# Designing a minibinder against a bacterial ferredoxin

The target was a ferredoxin from Eubacteriales, a member of a family of iron-sulfur proteins that carry electrons.

Target sequence: MKRLKFAKSKCIGCQLCAQACSAMHEGEYAPSKARIGIETYYDKGGELKYKDSFCILCGICKKQCPVDAISLEEHIIVDHDKCIGCGVCQRACPKKVIRIRDEKSYICDTCDGDPACVKICPQNALTFE

The site spanned a cysteine-rich loop (C11 to Q15), the helix after it (L16 to M24) and the loop G27 to Y29. It also took in strand residues such as T40 and L48, and the stretch from K119 to Q123. The binder was a 63-residue design with two helices.

Starting sequence: SKELRELLFPEEMKLSRRYRRRMKKLKDEGVSTKEAKEKVIKINQKETEEQGKRFNKIMKKAQ

Backbone model:
Amino acid sequence: MKRLKFAKSKCIGCQLCAQACSAMHEGEYAPSKARIGIETYYDKGGELKYKDSFCILCGICKKQCPVDAISLEEHIIVDHDKCIGCGVCQRACPKKVIRIRDEKSYICDTCDGDPACVKICPQNALTFE
Amino acid sequence: SKELRELLFPEEMKLSRRYRRRMKKLKDEGVSTKEAKEKVIKINQKETEEQGKRFNKIMKKAQ
Repeated sequence: MKRLKFAKSKCIGCQLCAQACSAMHEGEYAPSKARIGIETYYDKGGELKYKDSFCILCGICKKQCPVDAISLEEHIIVDHDKCIGCGVCQRACPKKVIRIRDEKSYICDTCDGDPACVKICPQNALTFE
Repeated sequence: SKELRELLFPEEMKLSRRYRRRMKKLKDEGVSTKEAKEKVIKINQKETEEQGKRFNKIMKKAQ
């Protein structure tokens, strides 16, 4: 099973990956609508750190979904006819990568095995393997 | 798809070059690698956000 992998040492913080994700899925540059992300923050020692939000295919969202709208095959699949937008999956996600919009859950689908975020990264900090 | 990617992100290949130049300039000025990276990351994020706004304006006109 292939998944996204992030090499933070190569990342230059440009956010093109999140913007490519929103453009491919939503047709606009709207990072808040991206199904992936990278955040920077300071740890307790004052060091700059990266927090990556990329799905690791752990399946916790599937286990927690009260209406069984989520399955895991080659990637996470959300049945939007069943999904009620309750947010349980979002709160349970250890990577905090799930978006709730218009009473539906939006989760990374790897662009059906051809991830735009991997293709757009100028530093090759993202791989799909 | 490759054509769509080039339309959406025509400047991505230049980002690596700009990043290296900015890092070198700051490090030549005595800024630590950590501080330089933090400053350049903020610049990269702002520039990419501005590029996104231009893209959205183009897409709205095309509709």

All structures and effects on binding described here came from prediction, and none from the bench. Each variant was built on the best design so far and compared with it. Mutations always refer to the binder, and their contact partners belong to the target.

1. V40I+I41Y changed neighbours in the second helix. Neither had reliable contacts, since the starting design could not be placed with confidence. The modelled interaction became much stronger, and both mutations were kept. Y41 packed against target G13, T40 and L48 and hydrogen-bonded to T40, while I40 only grazed target I12. A broad ring with a polar tip probably suited this partly greasy, partly polar patch, though the mutations were not tested separately.

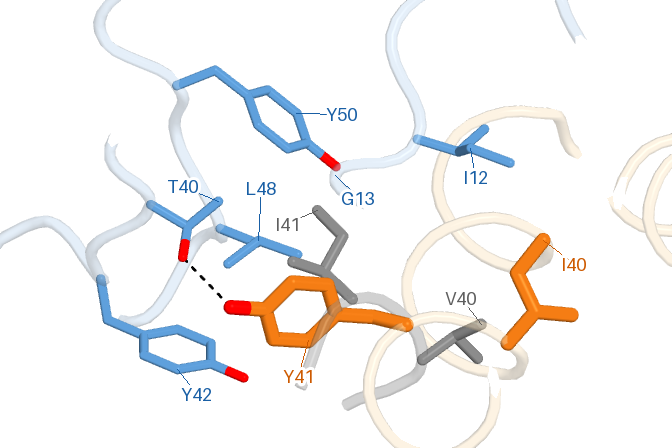
I41Y and V40I beside target I12, G13, T40 and L48, with old side chains in gray, new ones in orange and target residues in blue. Only one of the repeated predictions is pictured each time, with dashes for its possible hydrogen bonds; the text goes by what most predictions agree on, which may be fewer bonds.

2. S16E+Q45R replaced a first-helix serine that touched target I120 and hydrogen-bonded to its backbone, and a second-helix glutamine bonded to the backbone of target G13. The modelled interaction hardly changed, and neither was adopted. E16 lay against target I120 and P122, and R45 against target C14 and Q15. Both traded a hydrogen bond for packing, perhaps an even exchange.

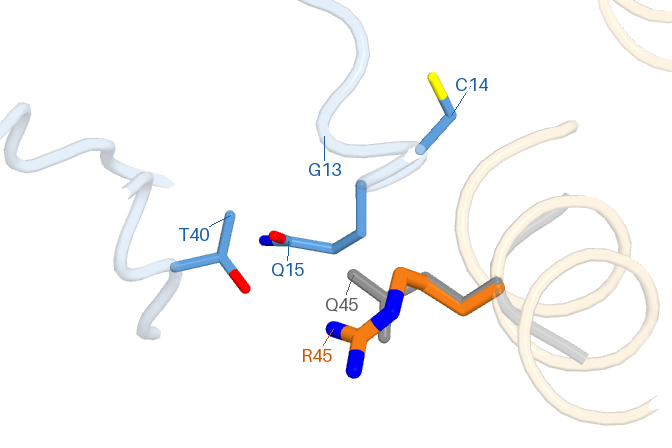
Q45R with target G13, C14, Q15 and T40.

3. T48W+N56Y altered two small polar residues in the second helix. T48 had bonded to the backbone of target C14 and touched Q15 and L16, while N56 had rested on target E28 and Y29, bonding to the latter's backbone. The modelled interaction weakened sharply, and the variant was dropped. No dependable pose remained, suggesting that one or both rings were too bulky so near the target's main chain.

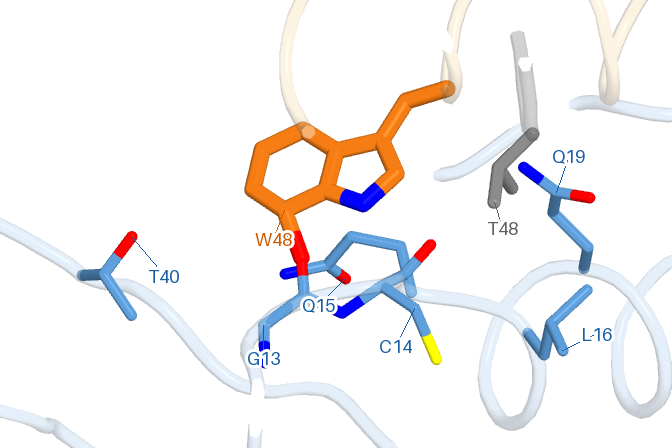
T48W near target C14, Q15, L16 and Q19.

4. L4I+K37W swapped a first-helix leucine with no steady partner and a second-helix lysine bonded to the backbone of target S9 and C11. The modelled interaction got weaker, so both were discarded. I4 made only glancing contact. W37 covered target I12, G13, T40 and L48 and bonded to Y50 and the I12 backbone, but binder Y41 stopped packing on target T40 and L48. The two rings may have competed for one patch.

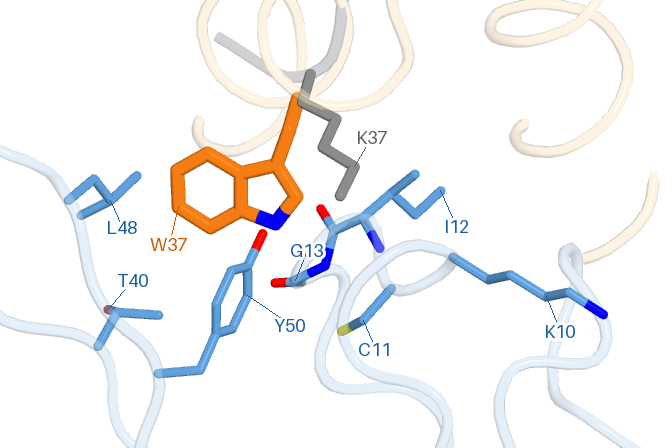
K37W among target I12, G13, T40, L48 and Y50.

5. F55W+M59Y enlarged residues near the binder's C-terminus, where F55 had lain on target A23, G27 and E28, and M59 on G27. The modelled interaction stayed about level, and the variant was set aside. W55 moved onto target Y29, while Y59 scarcely reached G27. Binder E12 also picked up a hydrogen bond to target Y29 but left I120, so gains and losses may have cancelled.

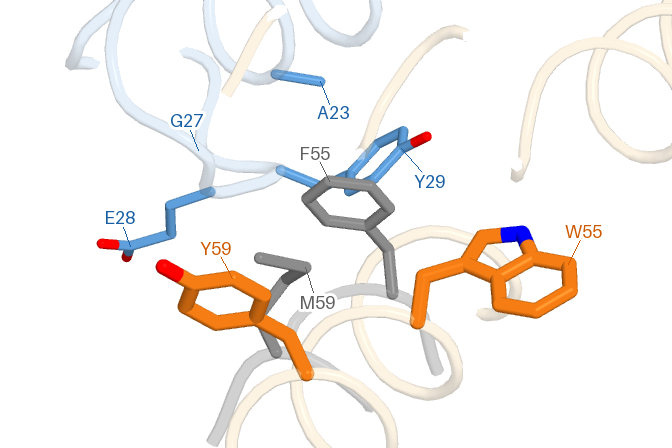
F55W and M59Y beside target A23, G27, E28 and Y29.

6. Q45R+F55L revisited the glutamine bonded to target G13 and the phenylalanine on target A23, G27 and E28. The modelled interaction grew stronger, making this the best design so far. R45 packed along target C14 and Q15 and hydrogen-bonded to T40. L55 settled on target Y29, to which binder E12 now bonded. Arginine's reach and leucine's smaller size may have fitted well together, but neither earned sole credit, and Q45R had brought no gain in variant 2.

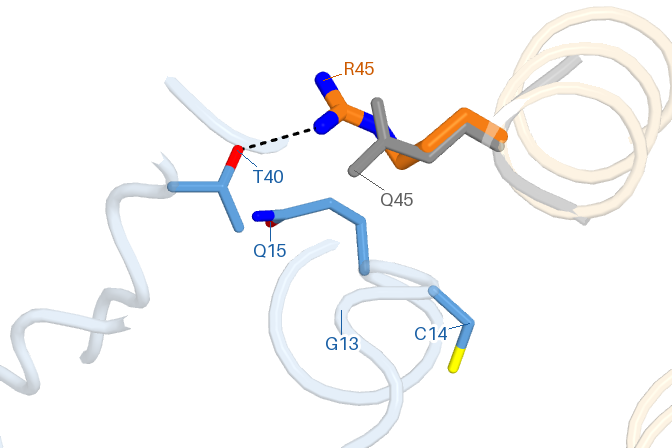
Q45R alongside target G13, C14, Q15 and T40.

7. R45Q+M59K removed the arginine from target C14, Q15 and T40 and the methionine from target G27. The result was a far weaker modelled interaction, and the variant was rejected. Yet Q45 kept the arginine's partners and bonded to the backbone of target G13, and K59 bonded to that of G27. Binder Y41 did lose its bond to target T40, but the contacts did not account for so large a drop.

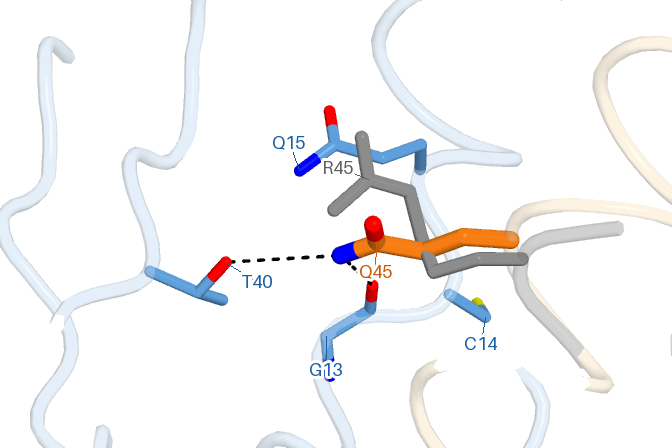
R45Q with target G13, C14, Q15 and T40.

8. F9I+E49D shortened a first-helix residue that rested on target I120 and a second-helix residue that brushed target Q19. The modelled interaction was essentially unchanged, and neither was retained. I9 had no steady partner, and D49 remained marginal. The ring's contact with target I120 therefore seemed dispensable here.

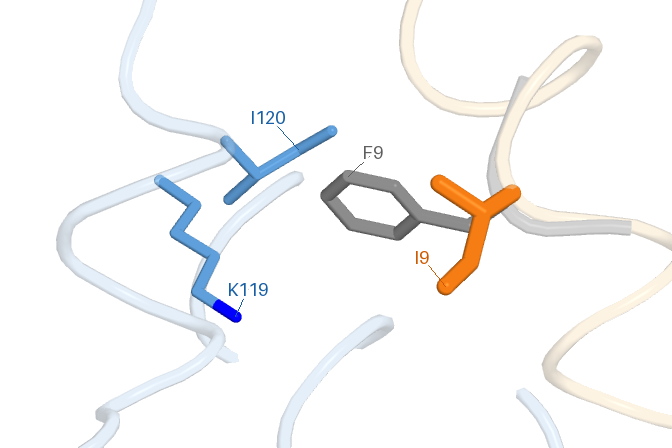
F9I near target K119 and I120.

9. L15V+Y19R changed a leucine that grazed target L16 and a tyrosine packed against target C14, L16 and P122, both in the first helix. This weakened the modelled interaction and was not carried forward. V15 packed on target L16, and R19 kept the tyrosine's partners. Placing a charge on this nonpolar patch may have been costly, although the valine could also have contributed.

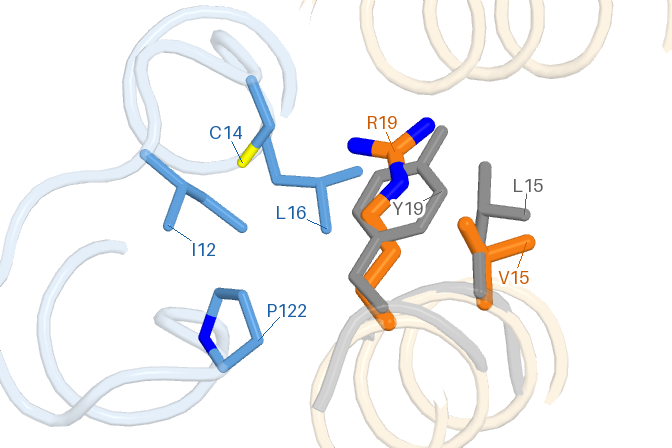
Y19R and L15V beside target I12, C14, L16 and P122.

10. R5Q+Y41R replaced a first-helix arginine lying on target A23 and the tyrosine spanning target G13, T40 and L48. The modelled interaction became much weaker, and the pair was abandoned. The binder could no longer be placed confidently. Losing the ring was the likelier cause, since a flexible, charged chain would be a poor substitute for its flat face.

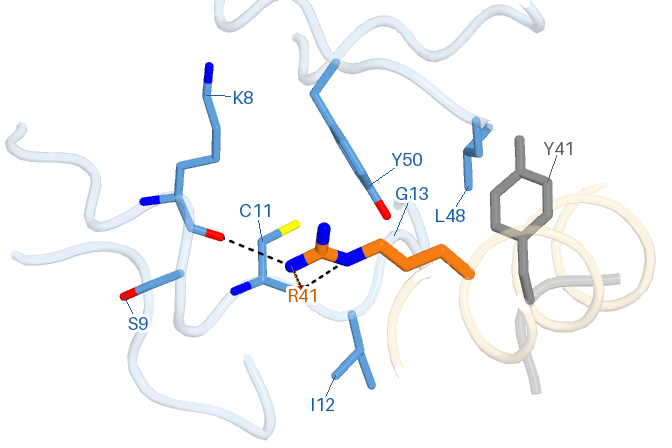
Y41R near target I12, G13, L48 and Y50.

11. Y19L+T48L put leucines in place of the tyrosine on target C14, L16 and P122, and the threonine that bonded to the C14 backbone and touched target Q15, L16 and Q19. A weaker modelled interaction followed, so neither stayed. Binder L19 touched target I12, C14 and P122. Binder L48 preserved the threonine's packing but had no hydroxyl to offer target C14, a plausible source of the loss.

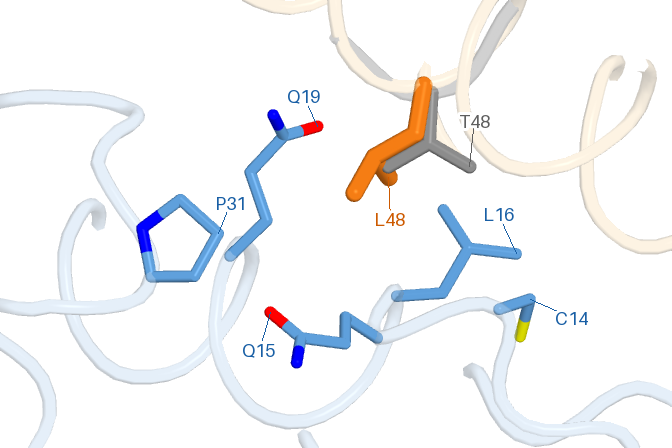
T48L with target C14, Q15, L16 and Q19.

12. M13Q+E38Y exchanged a first-helix methionine on target I120 and a second-helix glutamate that skimmed target E47 and L48. The modelled interaction weakened greatly, and the variant was discarded. Q13 had no steady contact, Y38 lay on target Y42, and the binder shifted, pulling its E12 off target Y29. Either the lost nonpolar contact or the new ring could have unsettled the pose.

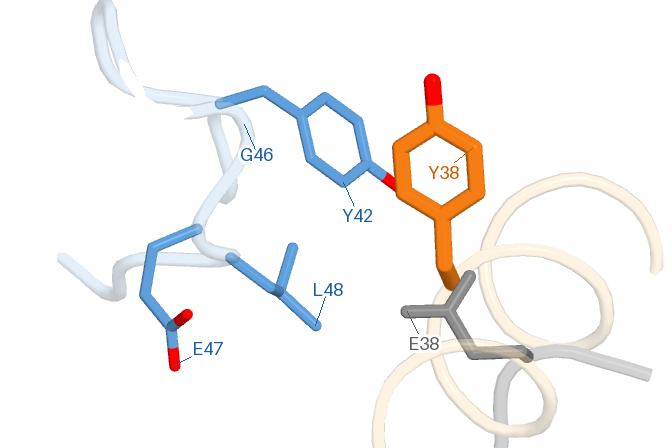
E38Y near target Y42, G46, E47 and L48.

13. E12M+E38I made two glutamates nonpolar. E12, in the first helix, had packed on and bonded to target Y29, while E38 had only just reached target E47 and L48. The modelled interaction came out weaker, and both glutamates stayed. M12 touched target Q19, Y29 and I120, and I38 touched target Y42. The wider packing perhaps failed to repay the lost hydrogen bond.

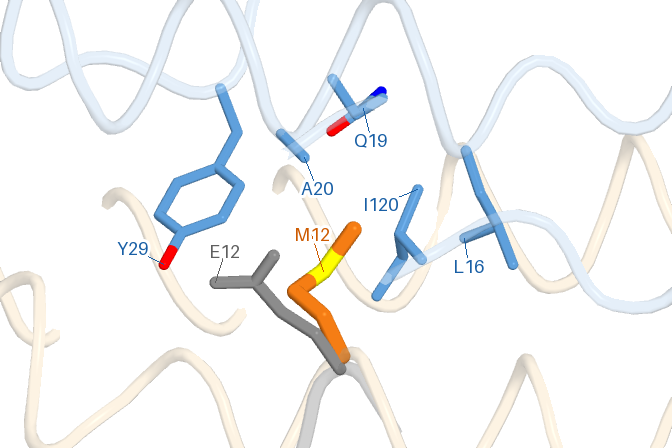
E12M among target L16, Q19, A20, Y29 and I120.

14. L15M+K34Y altered the leucine at the edge of target L16 and a second-helix lysine that formed a salt bridge with target E47. The modelled interaction was much weaker, and neither was kept. M15 packed on target C14 and L16, and Y34 bonded to the backbone of target G46. A neutral ring could not replace the charge pair, which probably mattered more than the added packing.

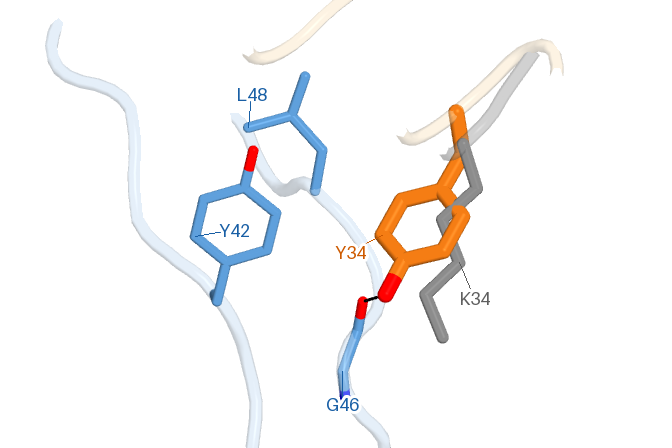
K34Y near target Y42, G46 and L48, with the old binder laid onto the new pose.

15. E12K+E38R reversed the charges of the glutamate bonded to target Y29 and the one skimming target E47 and L48. This left the modelled interaction far weaker, and the variant was dropped. K12 turned to target K119, I120 and P122, while R38 met target Y42. The binder shifted, and its M13 and S16 lost packing and hydrogen bonding, respectively, with target I120. The reversals seemed to disturb the first helix's seating.

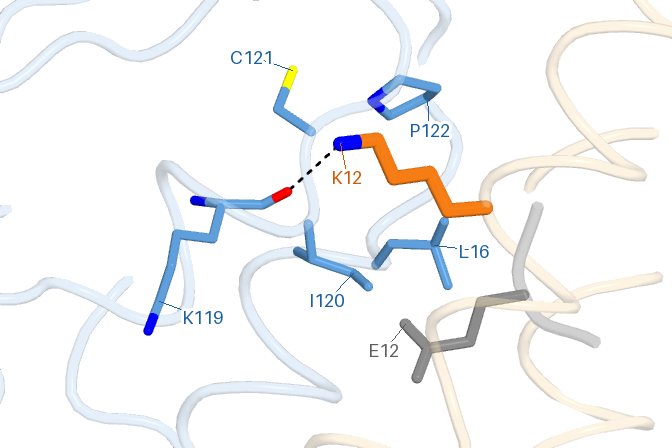
E12K near target K119, I120 and P122, with the old binder laid onto the new pose.

16. F9H+Q51Y changed the phenylalanine on target I120 and a second-helix glutamine in light contact with target L16 and Q19. The modelled interaction weakened markedly, so the pair was rejected. Neither new ring found a steady partner, and binder E12 lost its bond to target Y29. Variant 8 had given up the I120 contact harmlessly, so that loss alone was an unlikely explanation.

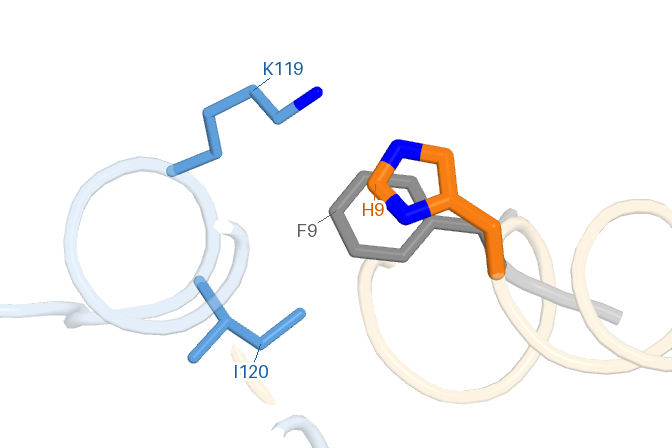
F9H beside target K119 and I120.

17. S16I+M23S replaced the serine bonded to the backbone of target I120 and a first-helix methionine resting on target Q123. The modelled interaction got much weaker, and neither was adopted. I16 packed on target I120 and P122, but binder F9 and M13 came off I120, and S23 kept only faint contacts. Glutamate had been tolerated at binder position 16 without the backbone bond, so isoleucine's branching or the missing methionine seemed likelier causes.

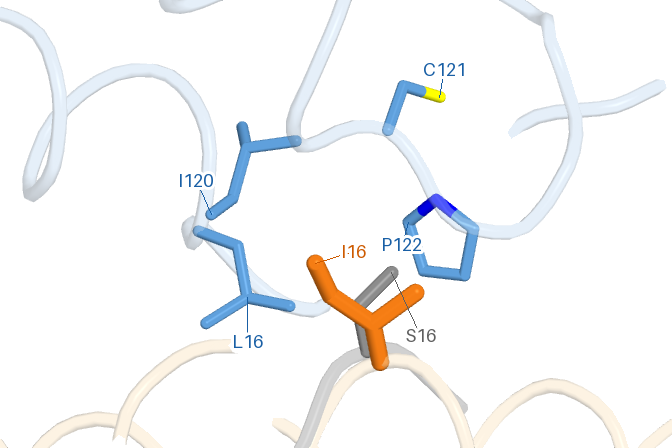
S16I with target L16, I120, C121 and P122.

18. R5Q+Y19L substituted the arginine on target A23 and the tyrosine on target C14, L16 and P122. The modelled interaction held steady, and the best design so far stood. Q5 touched target A23 and M24, and L19 kept the tyrosine's partners. This tolerance pointed to Y41R and T48L as the more probable causes of the losses in variants 10 and 11.

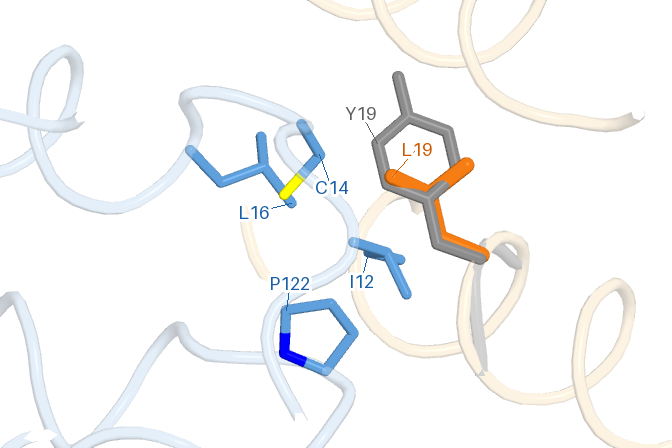
Y19L beside target I12, C14, L16 and P122.

19. Y41I+I43K restored isoleucine in place of the tyrosine on target G13, T40 and L48, and changed a nearby residue with no steady partner. The modelled interaction became far weaker, and the variant was discarded. I41 reached only target G13, K43 found no partner, and the pose shifted. The ring had probably anchored the binder, although the lysine might also have disturbed its fold.

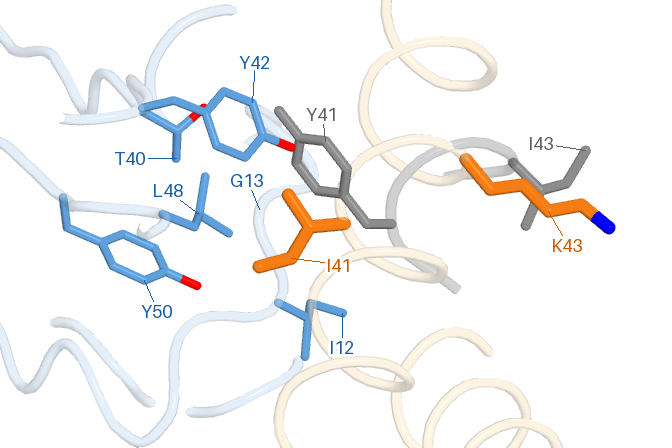
Y41I and I43K near target I12, G13, T40 and L48.

The best design overall was variant 6, carrying V40I+I41Y+Q45R+F55L. It had a confidently predicted interface and a much stronger modelled interaction than the start.

Final sequence: SKELRELLFPEEMKLSRRYRRRMKKLKDEGVSTKEAKEKIYKINRKETEEQGKRLNKIMKKAQ

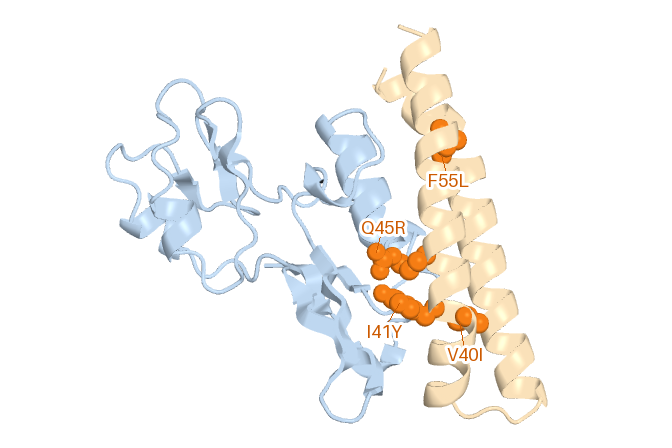
The final complex, with the target in pale blue, the binder in pale orange and side chains that differ from the start as orange spheres.

## What the predictions favored

Because mutations came in pairs, these preferences remain inferences. The clearest was for tyrosine at binder position 41, covering target G13, T40 and L48 and hydrogen-bonding to T40. Along the same helix, the predictions favored K34 opposite target E47, K37 and a small polar T48 bonding to the target's backbone, and R45 along target C14 and Q15, paired with L55 on target Y29.

On the first helix, they favored E12 bonded to target Y29, methionines at 13 and 23 against target I120 and Q123, and tyrosine or leucine at 19 on the nonpolar patch around target P122.

They disfavored variants that put bulky rings at binder positions 37, 48 or 56, placed a charge at 19 or 41, gave up the salt bridge at 34, or replaced the glutamate at 38, despite its light contact. Extra packing was rarely enough when it displaced a hydrogen bond, a charge pair or a well-seated neighbour.